Designing a minibinder against ribosome-binding factor A

The site on ribosome-binding factor A from Bacteroidales posed a problem of mixed chemistry. Hydrophobic side chains on its strands and helices lay among serines and acidic residues, so a binder had to cover greasy surface without leaving buried polar groups unpartnered. All structures and binding effects described here came from computed models of the complex, not from measurement.

Target sequence: MENTRLNRIERLLQKELGDMFIHVSSTFKGTILSVSEVRISPDLSVAKAYISVFPQSQSEYVIETLKNSSRSIRYELGKRIKNQVRVIPELIFKLDETLDKLETIDRLLAIDRDAVNAAEENDSEPQKD

Starting binder, 63 residues with two helices: MDIDIEELLYLIRQFIKLIRYMRSRRSSSRRVQRIIDRYIRKLGNIIKQYARVLEIILEEENQ

Predicted structure:
Amino acid sequence: MENTRLNRIERLLQKELGDMFIHVSSTFKGTILSVSEVRISPDLSVAKAYISVFPQSQSEYVIETLKNSSRSIRYELGKRIKNQVRVIPELIFKLDETLDKLETIDRLLAIDRDAVNAAEENDSEPQKD
Amino acid sequence: MDIDIEELLYLIRQFIKLIRYMRSRRSSSRRVQRIIDRYIRKLGNIIKQYARVLEIILEEENQ
């Protein structure tokens, strides 16, 4: 299993989940959900989908709703991608912190060497089990 | 749709400015550049979604 295959699947999931959340019925009235990134386990069994929520005041409501609907969302996702993957991963939804990390991005652009450590600290460990 | 079109356009414009800024400041460190590219990709996905919402709103106005 190579990084290119995992990257392709992550991009597919990001696109399809984003499309599912764009239609009027999938937008929590007055709220926009964006899938900023998907990270999939190497065995393709679990995918973490990072959700950016606008307005931010709706973030907790959206994340809790998605967590409670995870099985339903997975079934709808499966219908969209059944021809492209053998296994439909379980979905874990997380809040995206991209906009919250803007100060870290400025430091990365100003001080190349030390910015990597600061960004990793703020983004929570990707390998938490 | 209850979403404010003017606010949506403003946010899209700000995100595009940020992407242009990050692209104009290349890093010699490959690790740092990968982190920057990841953020650019994430912002791009957010912009795409906002643009799709705007498209839906404009279609509804043609009704």

Each variant was made from the running best, initially the starting design, and its substitutions were carried forward only if predicted binding improved.

1. Asparagine was put in place of Ser27, histidine in place of Lys42 and isoleucine in place of Gln49. Ser27 had hydrogen-bonded to target Asp112, Lys42 had formed a salt bridge with target Asp96, and Gln49 had hydrogen-bonded to the target backbone at Gly18 and Leu33. The models indicated that binding would be severely compromised if these changes were made. No reliable complex emerged. Isoleucine cannot replace an amide's hydrogen bonds, which was one possible cause.

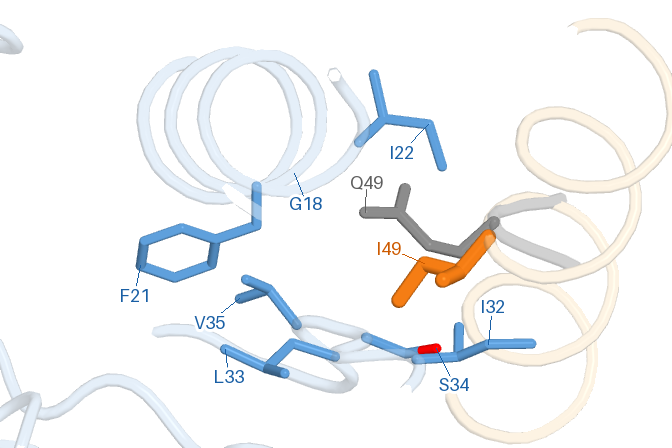
Isoleucine (orange) in place of Gln49 (gray), overlaid on the earlier pose, with target residues including Gly18, Leu33 and Ser34 in blue. The close-ups each come from a single predicted structure, whose polar contacts are dashed; some don't hold up in repeat predictions, and the text doesn't count them.

2. Methionine went in place of Arg31, isoleucine in place of Val32 and aspartate in place of Asn45. Arg31 had lacked a steady partner, Val32 had touched target Leu108 and Asp112, and Asn45 had hydrogen-bonded to the backbone of target Ser36. This variant was predicted to associate far less readily than the running best. Its placement was uncertain, though aspartate may have cost a hydrogen-bond donor.

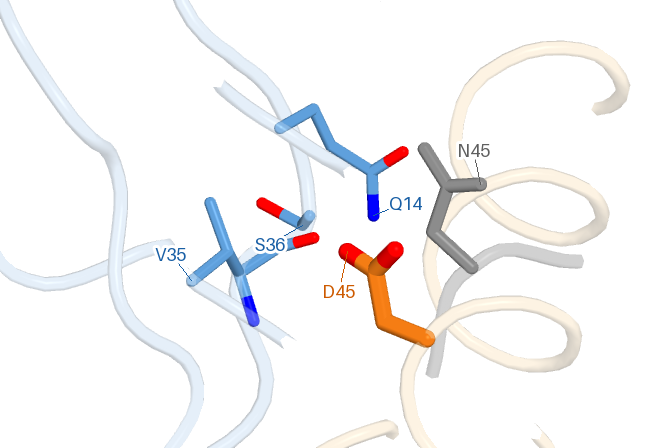
Aspartate in place of Asn45, overlaid on the earlier pose beside target Gln14, Val35 and Ser36.

3. This variant carried methionine in place of Leu8, which had grazed target Ile32, and tyrosine in place of Arg25, which had rested on target Leu109. Versus the running best, it was predicted to be the weaker binder. Met8 packed against target Ile32 and Tyr25 against target Arg113, but the binder shifted, losing contacts with target Leu108 and the hydrogen bond from its own Ser27. Those losses probably outweighed the gains.

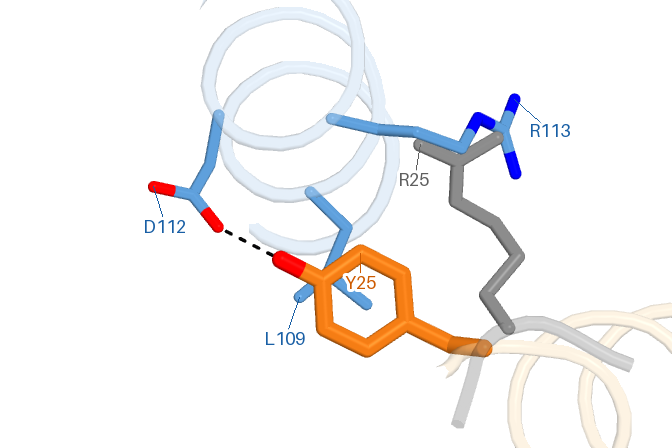
Tyrosine in place of Arg25 near target Leu109, Asp112 and Arg113, with the old binder overlaid on the new pose.

4. Asparagine was put in place of Asp2, glutamate in place of Ser27 and leucine in place of Arg38. On the target, the old residues had respectively brushed Gly30, hydrogen-bonded to Asp112 and formed a salt bridge with Glu37. Following these substitutions, predicted binding was greatly reduced. No dependable pose was found. Plausible causes were an acid facing Asp112 and the loss of a partner for Glu37.

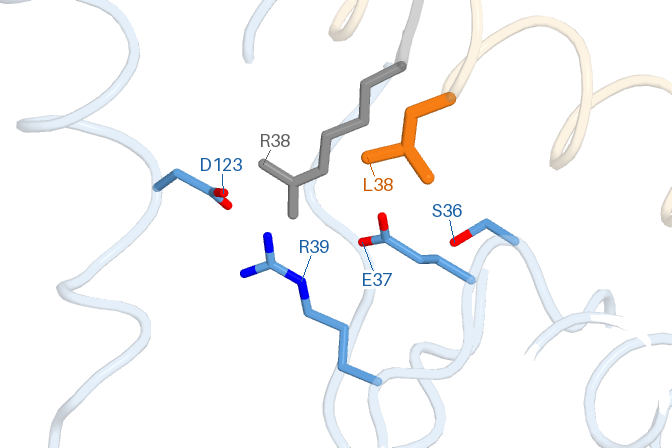
Leucine in place of Arg38, overlaid on the earlier pose beside target Ser36, Glu37 and Arg39.

5. Alanine went in place of Glu7 and isoleucine in place of Leu11, where the first helix had leaned on target Phe54. Predicted binding went down. Ile11 kept that contact and binder Leu8 gained packing against target Ile32 and Phe54, but Ala7 scarcely reached the ring. The shorter alanine or the differently branched isoleucine may have fitted it less well.

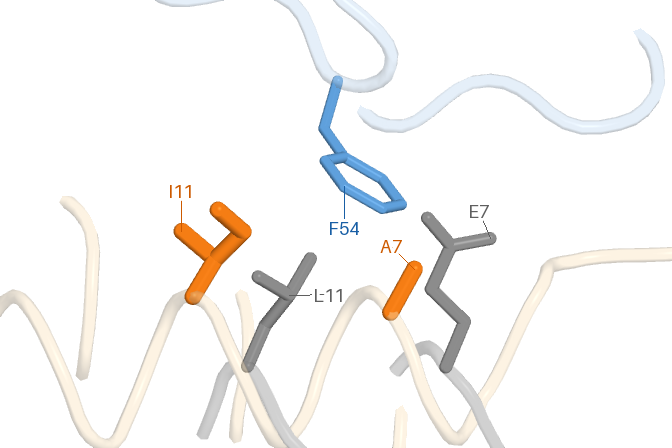
Isoleucine in place of Leu11 and alanine in place of Glu7, beside target Phe54.

6. Lysine was put in place of Val32, which had touched target Leu108 and Asp112, and histidine in place of Arg52, which had formed a salt bridge with target Asp19 and lain against target Ile22. With both changes, binding was expected to be badly compromised. The binder could not be placed reliably. A mostly neutral histidine probably gave up the salt bridge, and lysine may have suited the leucine contact poorly.

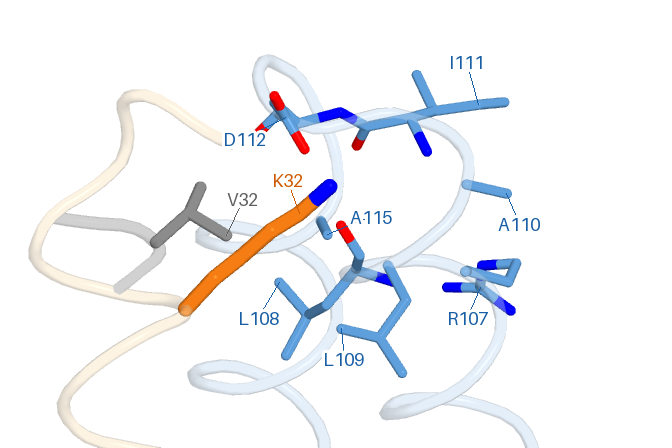
Lysine in place of Val32, overlaid on the earlier pose near target Leu108 and Asp112.

7. Tryptophan went in place of both Val32 and Tyr50, and glutamine in place of Ile56. Val32 had met target Leu108 and Asp112, Tyr50 had covered target Ile32 and Phe54, and Ile56 had skimmed target Ile22 and His23. The modelled variant associated less readily than the running best. Trp50 reached target Leu99 and hydrogen-bonded to target Ser34 but left Phe54, while Trp32 found no steady partner and Gln56 stayed marginal. The binder shifted, perhaps to accommodate the bulk, and lost contacts with target Leu108, Leu109 and Asp112.

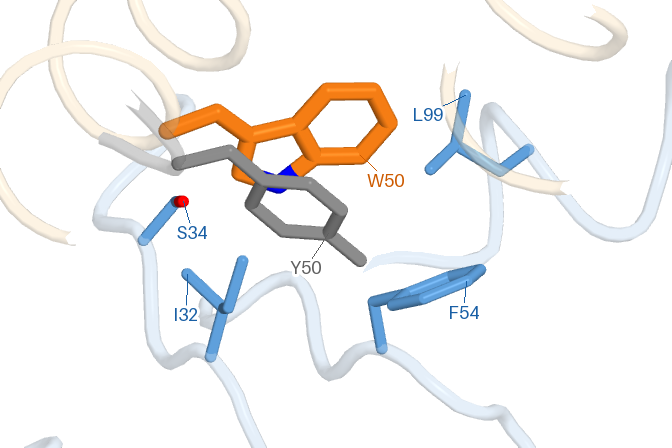
Tryptophan in place of binder Tyr50, among target Ile32, Ser34, Phe54 and Leu99.

8. This variant carried phenylalanine in place of Tyr50, which had covered target Ile32 and Phe54, and valine in place of Arg52, the partner of target Asp19 and Ile22. Against the running best, it was computed to be much the weaker binder. No trustworthy pose resulted. Valine could not supply the salt bridge, but the missing tyrosine hydroxyl might also have mattered.

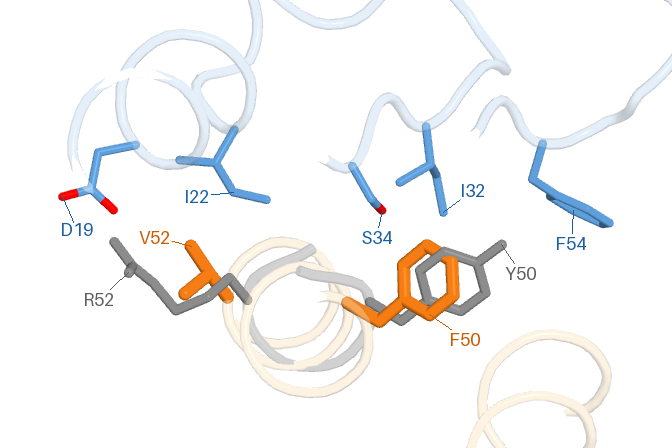
Phenylalanine in place of binder Tyr50 and valine in place of Arg52, overlaid on the earlier pose near target Asp19, Ile22, Ile32 and Phe54.

9. Isoleucine went in place of Leu43, which had touched target Thr98, and valine in place of Gln49, which had bonded to the target backbone and packed against target Gly18, Ile22 and Ser34. Following these changes, modelled binding was sharply reduced. Ile43 still met Thr98, whereas Val49 retained only Ser34, and contacts with target Lys101 and Leu108 disappeared elsewhere. As in the first variant, the loss of glutamine's reach and hydrogen bonds was a likely cause.

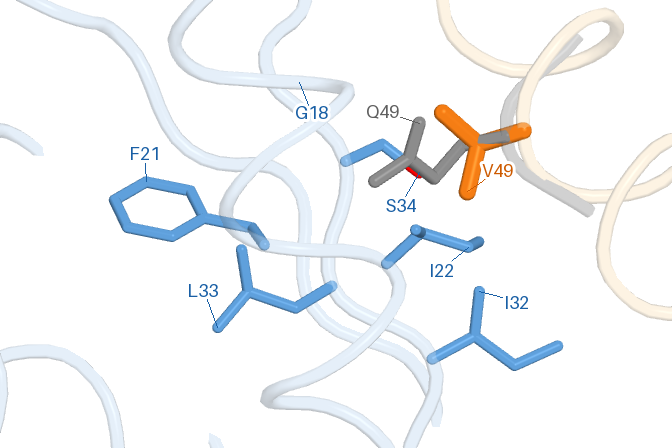
Valine in place of Gln49, with target Gly18, Ile22, Leu33 and Ser34.

10. Phenylalanine was put in place of Tyr39, which had lain against target Lys101 and Ile105, and histidine in place of Arg52, the salt-bridge partner of target Asp19. Predicted binding went down steeply. Without a credible pose the two effects could not be separated, although removal of Arg52 had again accompanied a large loss.

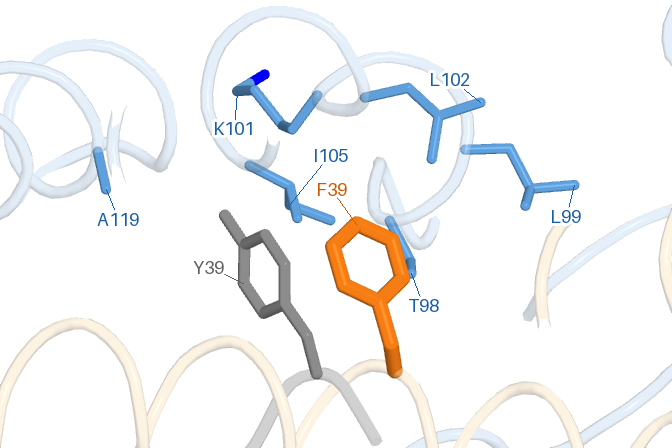
Phenylalanine in place of Tyr39, overlaid on the earlier pose near target Thr98, Lys101 and Ile105.

11. Methionine went in place of Arg25, which had rested on target Leu109, and aspartate in place of Arg52, which had paired with target Asp19. The prediction was that these changes would compromise binding. Met25 made no steady contact, and Asp52 kept target Ile22 but set a negative charge near Asp19. Binder Arg41 also lost its salt bridge to target Glu37. Repulsion probably contributed, though charge alone could not explain why the variants with histidine or valine at 52 had fared worse.

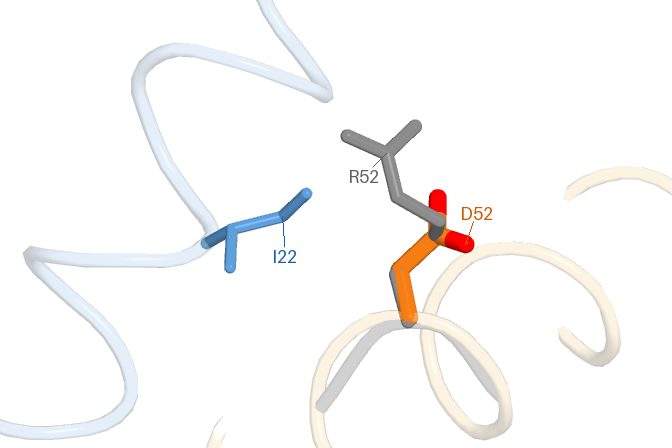
Aspartate in place of Arg52 beside target Ile22, with the old binder overlaid on the new pose.

12. Isoleucine was put in place of Met1, which had no steady contact, and arginine in place of Lys42, which had touched target Ser36 and Glu37 and bonded to target Asp96 and Thr98. The variant was predicted to associate more readily and became the running best. Ile1 remained unengaged, while Arg42 formed salt bridges with both Glu37 and Asp96. Its broad guanidinium group plausibly helped by spanning the two acids, although it lay near target Arg39 and binder Arg38 lost its own bridge to Glu37.

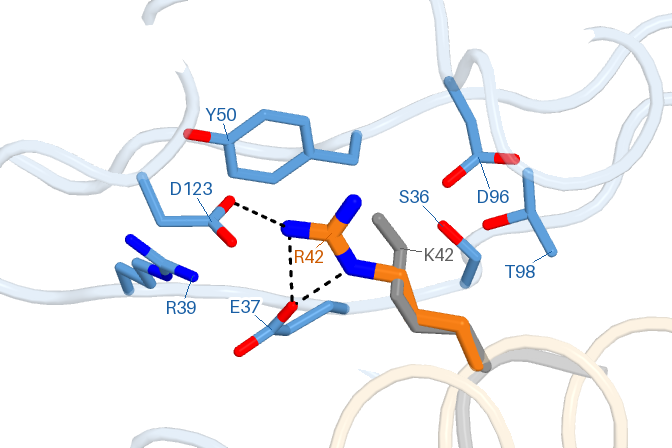
Arginine in place of Lys42, with target Glu37, Arg39, Asp96 and Thr98.

13. Glutamine went in place of both Leu11 and Arg25, and histidine in place of Phe15. Leu11 had touched target Phe54 and Phe15 target Leu99, while Arg25 now only grazed target Leu109. Versus the running best, this was predicted to be the stronger binder, and all three substitutions were carried forward. Gln11 kept Phe54, His15 hardly reached Leu99, and Gln25 packed against Leu109 and hydrogen-bonded to target Arg113. Binder Tyr21 exchanged Leu109 for a hydrogen bond to target Asp106. The new polar pairs may have supplied the gain, but no single substitution could be credited.

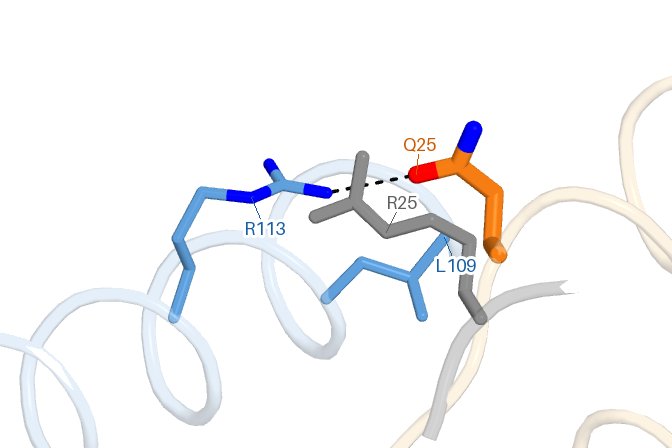
Glutamine in place of Arg25, beside target Leu109 and Arg113.

14. This variant carried glycine in place of Glu7, which had leaned on target Phe54, and phenylalanine in place of Tyr21, which had bonded to target Asp106. Following these substitutions, computed binding was reduced. Gly7 made no steady contact, and Phe21 settled against target Leu109. The missing hydroxyl, the lost packing or glycine's low helix propensity could each have contributed.

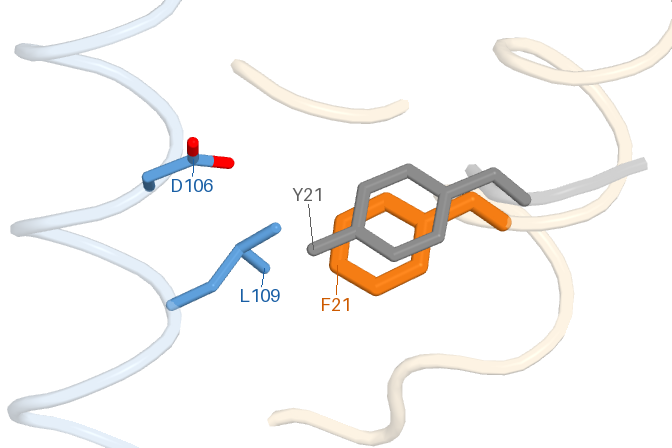
Phenylalanine in place of Tyr21, beside target Asp106 and Leu109.

15. Proline was put in place of Leu18, which had touched target Leu102, and valine in place of Arg42, which had bridged target Glu37 and Asp96. Predicted binding fell. Pro18 still met Leu102, and Val42 touched target Ser36, Glu37 and Thr98 without polar bonds. Proline may have strained the first helix, and valine probably suited the acids poorly.

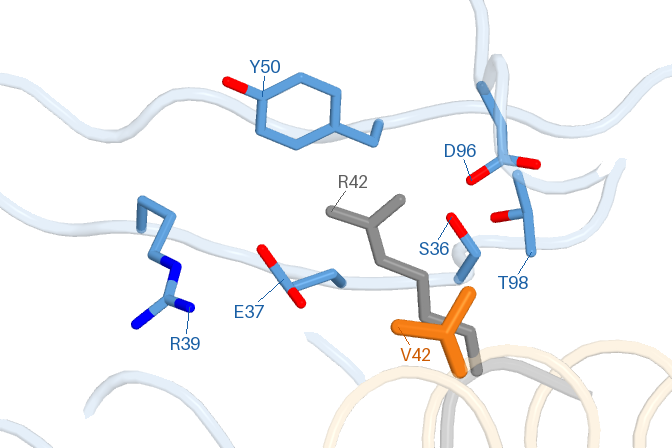
Valine in place of Arg42, with target Ser36, Glu37, Asp96 and Thr98.

16. Phenylalanine went in place of Ser28, glutamine in place of Ser29 and lysine in place of Arg42. Ser28 had hydrogen-bonded to target Asp112, Ser29 had brushed it, and Arg42 had paired with target Glu37 and Asp96. The models suggested that binding would be essentially untouched, and the running best stood. Gln29 took over the bond to Asp112, which Phe28 only skimmed. Lys42 made no salt bridge, a loss perhaps offset by new packing of binder Leu8 against target Ile32 and Phe54.

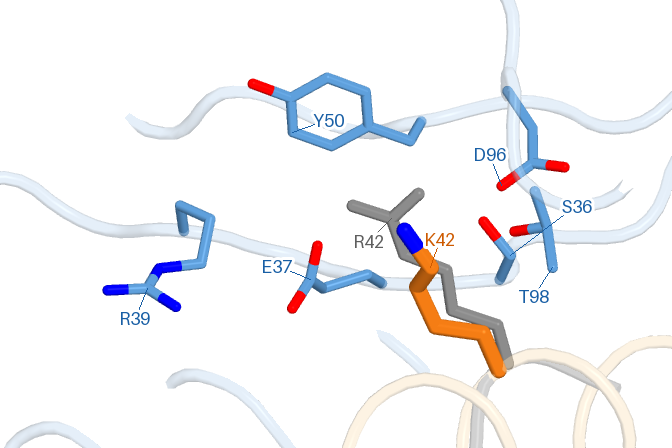
Lysine in place of Arg42, with target Ser36, Glu37 and Asp96.

17. Methionine was put in place of Gln25, which had engaged target Leu109 and Arg113, and asparagine in place of Arg42, which had bonded to target Glu37, Asp96 and Thr98. The variant was predicted to associate about as readily as the running best and was not adopted. Met25 kept only Leu109, and Asn42 hydrogen-bonded to Glu37 and Thr98. Apparently neither the bond to Arg113 nor a charge at position 42 was indispensable.

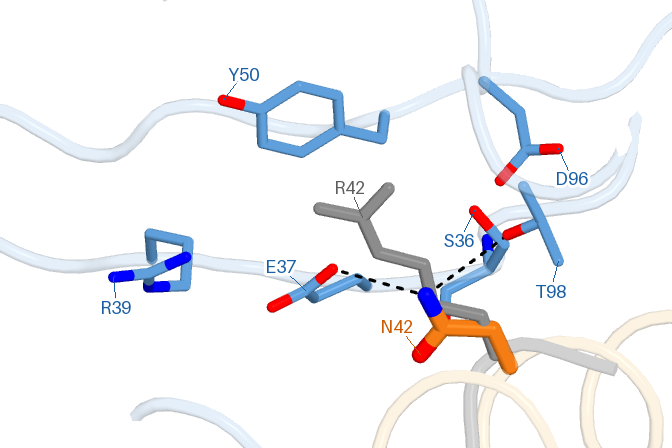
Asparagine in place of Arg42, with target Glu37, Asp96 and Thr98.

18. Glycine went in place of Leu8, which had grazed target Ile32, and valine in place of Ile36, which had packed against target Leu109. Compared with the running best, the variant was predicted to bind more weakly. Gly8 had no steady partner and Val36 kept Leu109. These small contact changes explained little, though glycine may have loosened the helix.

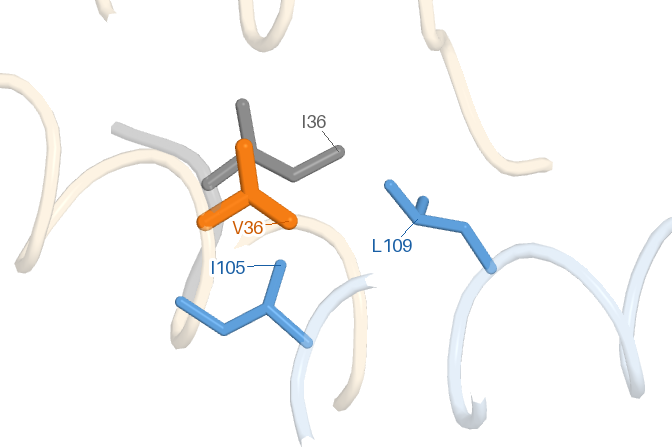
Valine in place of Ile36, beside target Ile105 and Leu109.

The best design overall was variant 13, predicted to bind better than the start through a confidently modelled interface. It carried Ile1 and Arg42 from variant 12, together with Gln11, His15 and Gln25.

Final sequence: IDIDIEELLYQIRQHIKLIRYMRSQRSSSRRVQRIIDRYIRRLGNIIKQYARVLEIILEEENQ

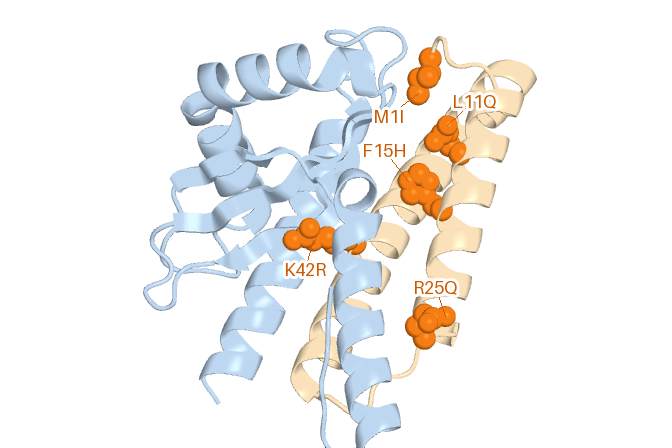
The whole final complex, with the target pale blue, the binder pale orange and the side chains that differ from the start as orange spheres.

The predictions favored a second helix that supplied polar partners: glutamine at 49 and asparagine at 45 for the target backbone, arginine at 52 for target Asp19, and arginine at 38 for target Glu37. Position 42 suited arginine, although lysine and asparagine appeared in comparable variants. Packing came from binder Ile46, Tyr50 and Val53 on the target's strands, and from binder Leu18, Met22, Ile36 and Tyr39 along target Leu102, Ile105 and Leu109. The models also favored side chains at 7 and 11 long enough to reach target Phe54, tyrosine at 21 for target Asp106, glutamine or methionine at 25 against target Leu109, and neutral hydrogen-bond donors in the loop facing target Asp112.

They disfavored variants with branched hydrophobic residues at 49, replacements for Arg52, larger residues at 32, acids facing target acids, or glycine or proline in the first helix. Because every variant combined substitutions, each of these preferences remained an inference.